# Editing a nanobody against a molybdenum ABC transporter ATP-binding protein

Target sequence, from the Blastopirellula molybdenum ABC transporter ATP-binding protein: MVLSLNCTFQYSQGFSLHATLESDAHVTALCGASGSGKTTVLMLIAGLLQPQSGVIRCGDATWVNIEQKLFVLPEMRRVGVMFQEPRLFPHFNVQQNLDYGFSRRRGDPAQRAKAIETLEIGDLLTRRIGSLSGGQKQRVALARALVSSPELLLLDEPLTSVESALQERIADYIKRVAKEFATPIVLVSHSAELVEQMAERTFWLRDGTISVSL

Starting nanobody, 124 residues: EVQLVESGGGLVRAGGSLRLSCAASLRPRLMGAYVMGWFRQDPGKEREFVAAILWDVGITSYPDSVKGRFTISKDNARNAVYLQMNNLKPEDTAVYYCAVLNDVLSALVLEYYWGQGTQVTVSS

The two are predicted to dock like this:
């Protein structure tokens, strides 16, 4: 599967981004300083932002072609997203949160079971979200992204909101996911350790422009 | 701008029923909404969760205090949710608020947007 971006995006009266990136790697990292536009690139891939011009492709699918007036809605892209802050529905239990992604996409039961096992959340399924520790919330959020059987997994700063004492443990779970699932991953992170241990391809975002890693 | 308009509140005797309605000014999906629901509040207390529905898939959730008595449902054509409240008790007396859990700035913050509220009074 090849992820390809060649597009431009500009916020009203501000930041401008020229996203040119092509990767066939299982784990692709996007690095850069805070405020460089890393999250904007993820949102363009997920369909949460529409570029002003250009093309976004994933494998054989064209998700965006502005010249041809093509914009595939986020729900049709089959992407899983883990945001920096977990996006769990607070008045639903863990199982209900997982079932949202699974039922909506008619996901693969084997992949759902694998996500629960890999992330070690089986004993959490009946727990309310508010009773979970920060580390447990991160594992549940990652599982929810996986149970929809996504074609691409997007991780937005998965360690940044995690206490330092827990960051290594969460990183280990992310590495397990990369190892156990065939789903390609785009990782936004400033953790040099996580990128060094996981990324097969690294890109750098600076001044609204993406360049290749060394 | 999301606007939520509640209706259907009123005075009812214990054991009776009411049906609350909440219409959203935009389709919940277009608002970035994942959840619509109902909360209630007594004066001087925090809002209490009453019912919620995951919009696209129809999965519902209730606290034990109302489970079996209250039912939330949705109407896609009207961009509305309903709360059917049966076997009402005096302790169900409160202002009931419709709520949308919305992603305010696409993946930045999950935040509730609230309606104006509708009074439900259950007399003994």
């Amino acid at each position: 599967m090849v992820l390809s971006l060649n597009c431009t995006f500009q916020y009203s009266q501000g930041f401008s981004l020229h996203a040119t990136l092509e990767s066939d790697a299982h784990v692709t990292a996007l690095c850069g300083a805070s405020g460089s536009g890393k999250t904007t690139v993820l949102m363009l891939i997920a369909g949460l932002l529409q570029p002003q011009s250009g093309v976004i492709r994933c494998g054989d699918a064209t998700w965006v072609n502005i010249e041809q007036k093509l914009f595939v809605l986020p729900e049709m892209r089959r992407v899983g997203v883990m945001f920096q802050e977990p996006r769990l529905f607070p008045h639903f239990n863990v199982q209900q949160n997982l079932d949202y992604g699974f039922s909506r996409r008619r996901g693969d039961p084997a992949q759902r079971a694998k996500a629960i096992e890999t992330l070690e959340i089986g004993d959490l399924l009946t727990r309310r979200i508010g009773s979970l520790s920060g580390g447990q919330k991160q594992r549940v959020a990652l599982a929810r992204a996986l149970v929809s059987s996504p074609e691409l997994l997007l991780l937005d700063e998965p360690l940044t909101s995690v206490e330092s004492a827990l960051q290594e443990r969460i990183a280990d779970y992310i590495k397990r996911v990369a190892k156990e699932f065939a789903t390609p991953i785009v990782l936004v992170s400033h953790s040099a350790e996580l990128v060094e241990q996981m990324a097969e391809r690294t890109f750098w975002l600076r001044d609204g422009t993406i360049s290749v890693s060394l | 701008e999301v606007q939520l308009v509640e209706s259907g509140g009123g005075l009812v005797r214990a054991g009776g029923s009411l049906r609350l309605s909440c219409a959203a000014s935009l389709r919940p999906r277009l608002m970035g909404a994942y959840v619509m629901g109902w909360f209630r509040q007594d004066p001087g207390k925090e809002r209490e969760f009453v019912a919620a529905i995951l919009w696209d898939v129809g999965i519902t959730s209730y606290p034990d205090s109302v489970k079996g008595r209250f039912t939330i449902s949705k109407d896609n054509a009207r961009n509305a949710v309903y709360l059917q409240m049966n076997n009402l008790k005096p302790e169900d007396t409160a202002v009931y608020y419709c709520a949308v859990l919305n992603d305010v700035l696409s993946a930045l913050v999950l935040e509730y947007y609230w309606g104006q509220g509708t009074q439900v009074t259950v007399s003994s």

The starting site centered on the target loop from R87 to F92 and the helix carrying Q96, D99, Y100 and R104. The binder's CDR2 covered target F92 and Y100, its framework met H91, and its CDR3 held R87.

Numbering is sequential along each chain, not an antibody scheme. All structures and binding effects here, however plausible, were computed rather than measured. Each mutant was built on the baseline, the best design up to that point.

## W55L

The modeled complex suggested that W55L left binding about unchanged. Neither tryptophan nor leucine at this CDR2 position held a lasting contact with the target, so the ring was probably dispensable. Binder A33 picked up a backbone hydrogen bond to target Y100, but the edit was not kept.

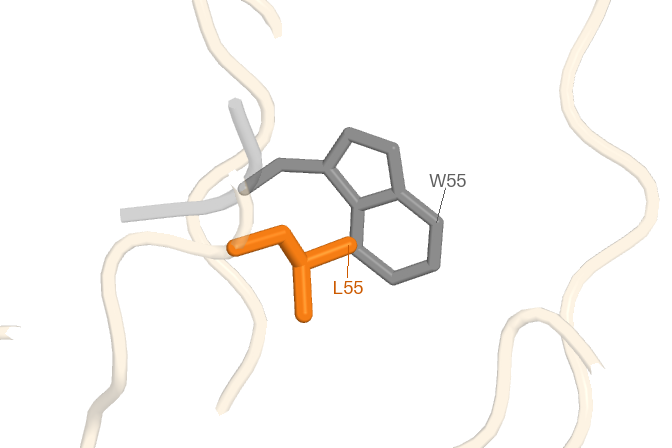
W55L, with the old side chain gray and the new one orange; target residues, blue in the close-ups, were too distant to draw here. The close-ups each come from a single predicted structure, whose polar contacts are dashed; only those that persist from model to model count as bonds in the text.

## T60L and V109W

For the binder carrying T60L and V109W, predicted association was on par with the baseline, and neither edit was kept. CDR2 position 60 retained its backbone hydrogen bond to target Q96 despite the new side chain. In CDR3, tryptophan only grazed target R87, as valine had.

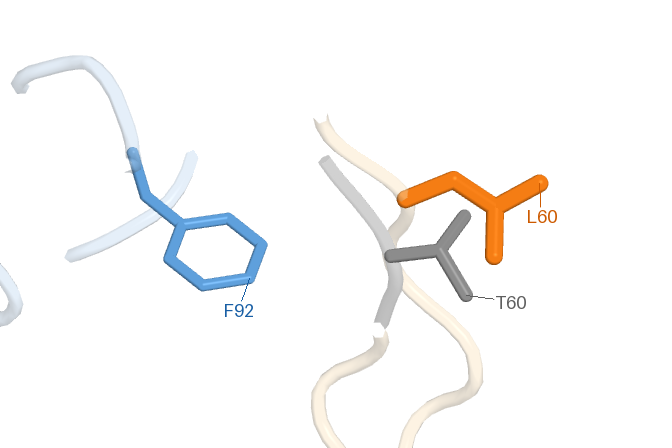
T60L beside target F92.

## V109P

With V109P, the complex was predicted to be more stable, and this mutant became the baseline. Proline had no more contact with target R87 than valine did, but binder V104 now settled against target R87 and F89. Proline restricts the backbone, so it may have held CDR3 in a useful shape.

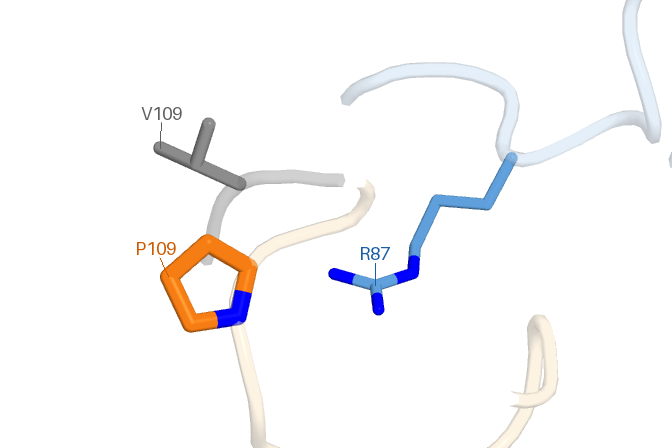
V109P beside target R87.

## I53D and S61P

The I53D and S61P mutant was expected to bind far more weakly than the baseline and was dropped. Binder I53 had only brushed target F92, whereas S61 had rested on F92 and hydrogen-bonded to the H91 backbone. The mutant could not be placed reliably, so its contacts were unknown. Either losing the serine hydroxyl or putting a charge at a hydrophobic position could have upset CDR2.

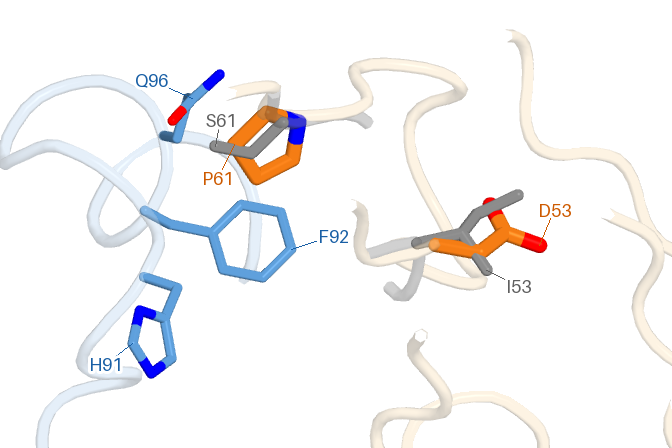
S61P and I53D laid onto the baseline's pose, with target H91, F92 and Q96.

## V104I

Against the baseline, V104I tied on predicted affinity and was not kept. In CDR3, isoleucine preserved valine's backbone hydrogen bond to target R87 and its packing against R87 and F89, but no longer met L88 or R144. Binder D103 also lost its polar links to target Y100 and R104, at no evident cost.

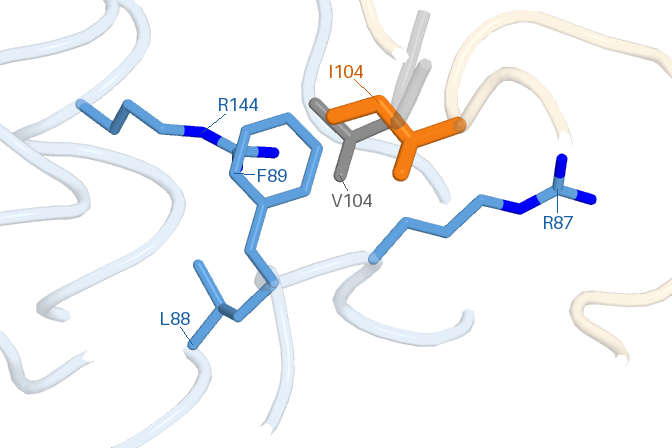
V104I among target R87, L88, F89 and R144.

## V57D and P109V

With V57D and P109V on the binder, computed affinity fell far below the baseline, and both were discarded. Binder V57 had lain against target Y100, S103 and R104, whereas aspartate found no stable partner. The binder shifted, bringing V109 onto target F83 and breaking CDR2 contacts with target Q96 and D99. A charge probably suited that packing site poorly, although the favorable proline was removed at the same time.

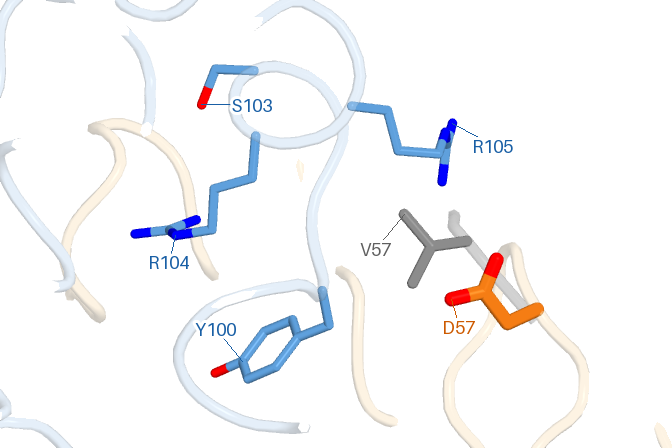
V57D with target Y100, S103, R104 and R105.

## A107G and L110M

The model suggested that A107G with L110M tightened binding, and both CDR3 edits entered the baseline. Alanine had touched target L48, while glycine instead made a backbone hydrogen bond to target R87. Methionine lay against R87 as leucine had. Binder M31 gained a backbone hydrogen bond to target R104, though binder D103 and S106 lost polar contacts. The loops may have settled more favorably, but neither edit could be credited alone.

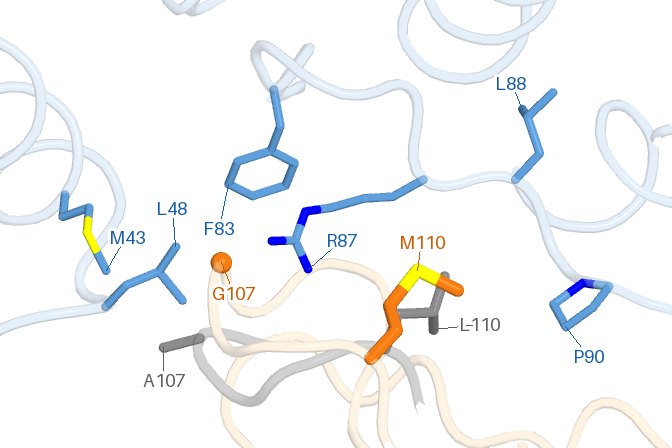
A107G and L110M with target M43, L48, F83, R87, L88 and P90.

## L30A and A33D

For the binder carrying L30A and A33D in CDR1, modeled association was disfavored, so the baseline stood. Position 30 lost its marginal contact with target P74 and E75. Position 33 exchanged packing against target F89 for a salt bridge to target R104. Binder D103 regained polar contacts, but binder M31 and G107 lost their backbone hydrogen bonds. The new charge pairs apparently did not repay those losses.

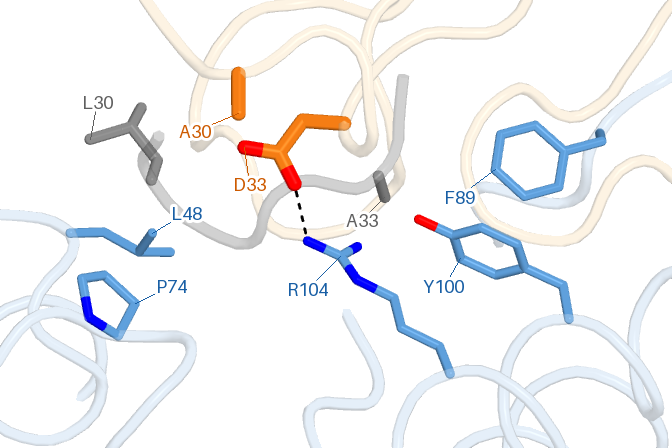
A33D and L30A with target L48, P74, F89, Y100 and R104.

## L30D and V35P

Given L30D and V35P, the complex was predicted to be less stable, and neither was kept. Aspartate at binder position 30, like alanine, made no lasting contact. Proline retained valine's contact with target F89 but lost F92, and binder G107 lost its hydrogen bond to target R87. Either the loss of leucine or proline's constraint on CDR1 could have been responsible.

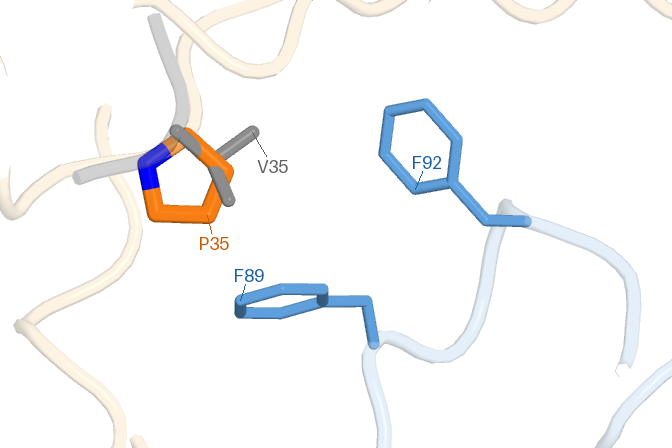
V35P beside target F89 and F92.

## I53V

The I53V mutant was expected to bind about as well as the baseline, which stayed in place. Both side chains merely skimmed target F92, so trimming a methyl group from this CDR2 residue changed little at the interface.

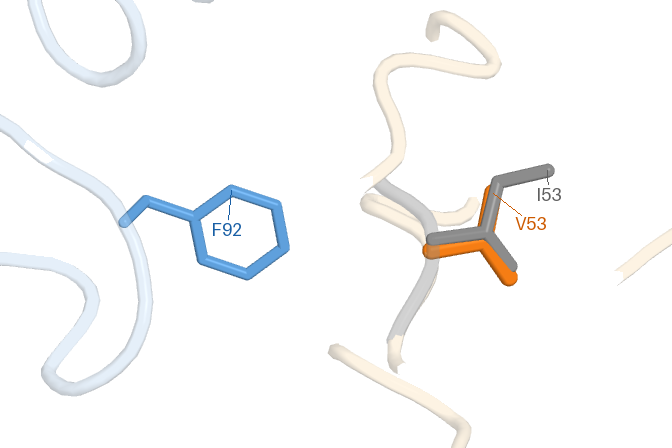
I53V beside target F92.

## V104I with G107 and M110 in place

Against this later baseline, V104I again tied on predicted affinity and was left out. Isoleucine kept valine's contacts with target R87 and F89, adding L88 and a backbone hydrogen bond to R87. The extra contacts brought no clear gain, and either branched side chain seemed adequate.

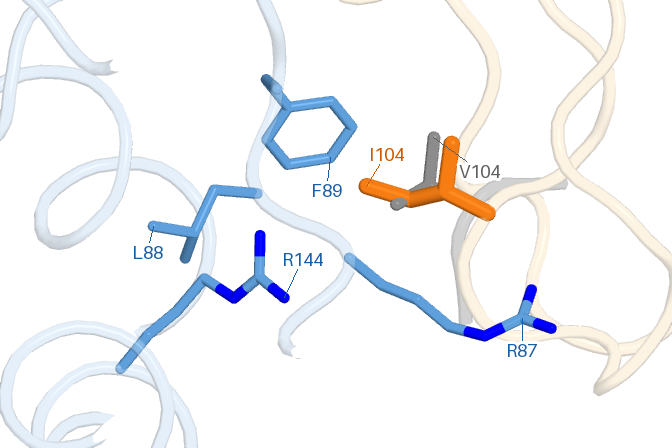
V104I with target R87, L88, F89 and R144.

## V35S and G107W

With V35S and G107W on the binder, computed affinity rose, and both joined the baseline. Glycine had offered only a backbone hydrogen bond to target R87. Tryptophan reached into a largely hydrophobic pocket formed by target T39, L42, M43, A46, L48, V81 and F83, and hydrogen-bonded to D156. An indole suits such a site, combining a broad nonpolar face with an NH donor.

Binder D103 and S106 meanwhile gained backbone hydrogen bonds to target R87, and S35 kept target F89 but lost F92. The tryptophan was the likelier source of the gain, though it was never tested alone.

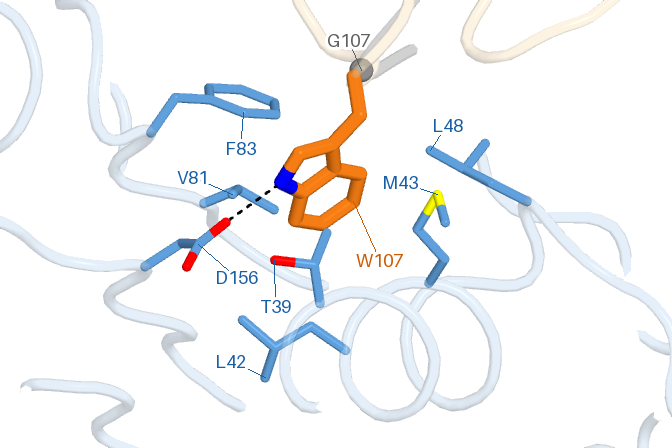
G107W among target T39, L42, M43, L48, V81, F83 and D156.

## L105H and S106F

The modeled complex suggested that L105H with S106F loosened binding greatly, and the pair was dropped. Locally, CDR3 gained contacts. Where leucine had made only glancing ones, histidine met target M43 and formed a backbone hydrogen bond to R87. Phenylalanine kept serine's backbone bond to R87 and added target L48 and F83. However, binder M31 lost its hold on target L48, P74 and R104, so the bulkier CDR3 may have displaced CDR1.

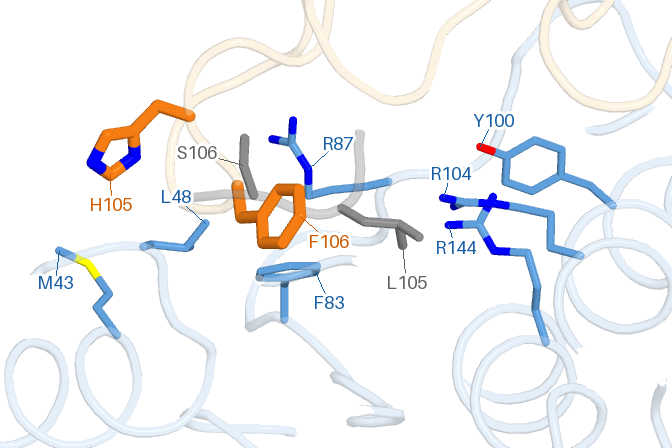
S106F and L105H with target M43, L48, F83, R87, Y100, R104 and R144.

## D56F and I59P

For the binder carrying D56F and I59P, predicted association was strongly disfavored, and the baseline remained. Binder D56 had hydrogen-bonded to target Y100 and formed a salt bridge with R104, while phenylalanine engaged nothing consistently. Binder I59 had rested on target F92, Q96 and D99, while proline hardly reached the first two. Binder M31 and V57 lost contacts too. Both edits removed well-matched CDR2 chemistry, and either could have dominated.

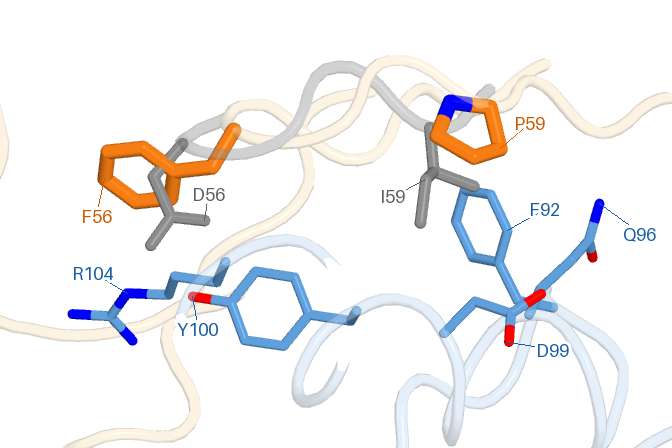
I59P and D56F with target F92, Q96, D99, Y100 and R104.

## I53K and S106D

Once the binder acquired I53K and S106D, the complex was predicted to be far less stable, and neither edit was kept. The edited residues' contacts did not explain this, as lysine still grazed target F92 and aspartate kept the backbone hydrogen bond to target R87. Binder M31 again lost target L48, P74 and R104, so one or both charges may have disturbed the loops indirectly.

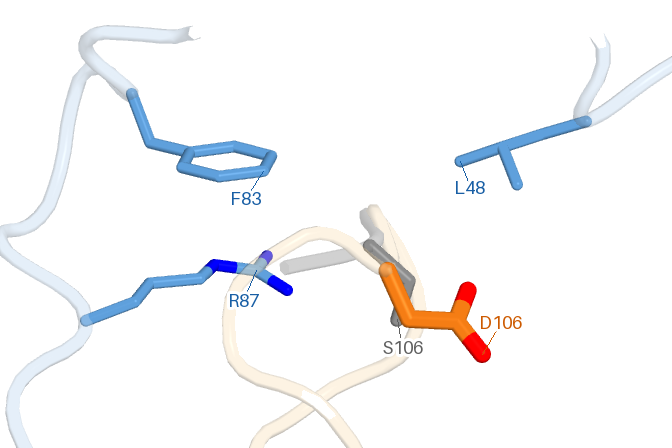
S106D with target L48, F83 and R87.

## The resulting design and what the target wants

The best design was the V35S and G107W mutant, predicted to bind far better than the starting nanobody. Relative to that start, it carried V35S, A107W, V109P and L110M.

Final sequence: EVQLVESGGGLVRAGGSLRLSCAASLRPRLMGAYSMGWFRQDPGKEREFVAAILWDVGITSYPDSVKGRFTISKDNARNAVYLQMNNLKPEDTAVYYCAVLNDVLSWLPMEYYWGQGTQVTVSS

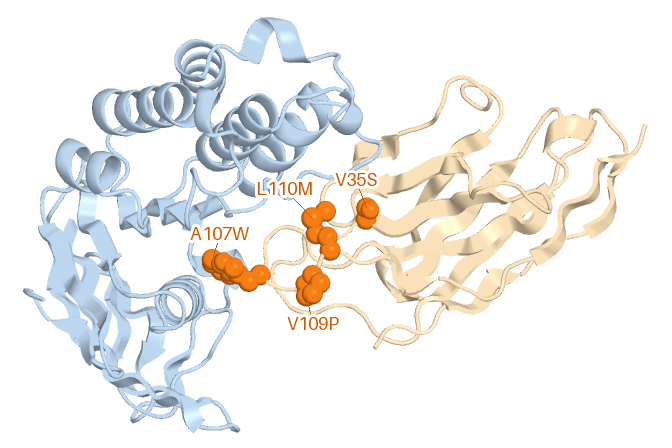
The whole final complex, with the target pale blue, the binder pale orange and side chains that differ from the start as orange spheres.

In CDR3, the predictions favored a binder with tryptophan at 107, filling the hydrophobic pocket beside target D156, and proline at 109, probably for loop shape. Target R87 was held by backbone hydrogen bonds from binder positions 103, 104, 106 and 108, with a nonpolar side chain at 110 against it. Valine and isoleucine served about equally at binder position 104.

Elsewhere, the favored designs kept hydrophobic binder residues L54, V57 and I59 over the target's F92 and Y100 surface, and acidic D56 opposite target R104. The binder's small, polar S61 and aromatic F39 and F49 met target H91, while its M31 lay against target L48 and P74.

The predictions disfavored mutants with new charges at binder positions 30, 33, 53, 57 or 106, prolines at 35, 59 or 61, or aromatic rings at 56, 105 or 106. All came as paired edits, so these are cautions rather than single-residue rules. Added contacts tended not to pay when they cost the existing hold of CDR1 or CDR2.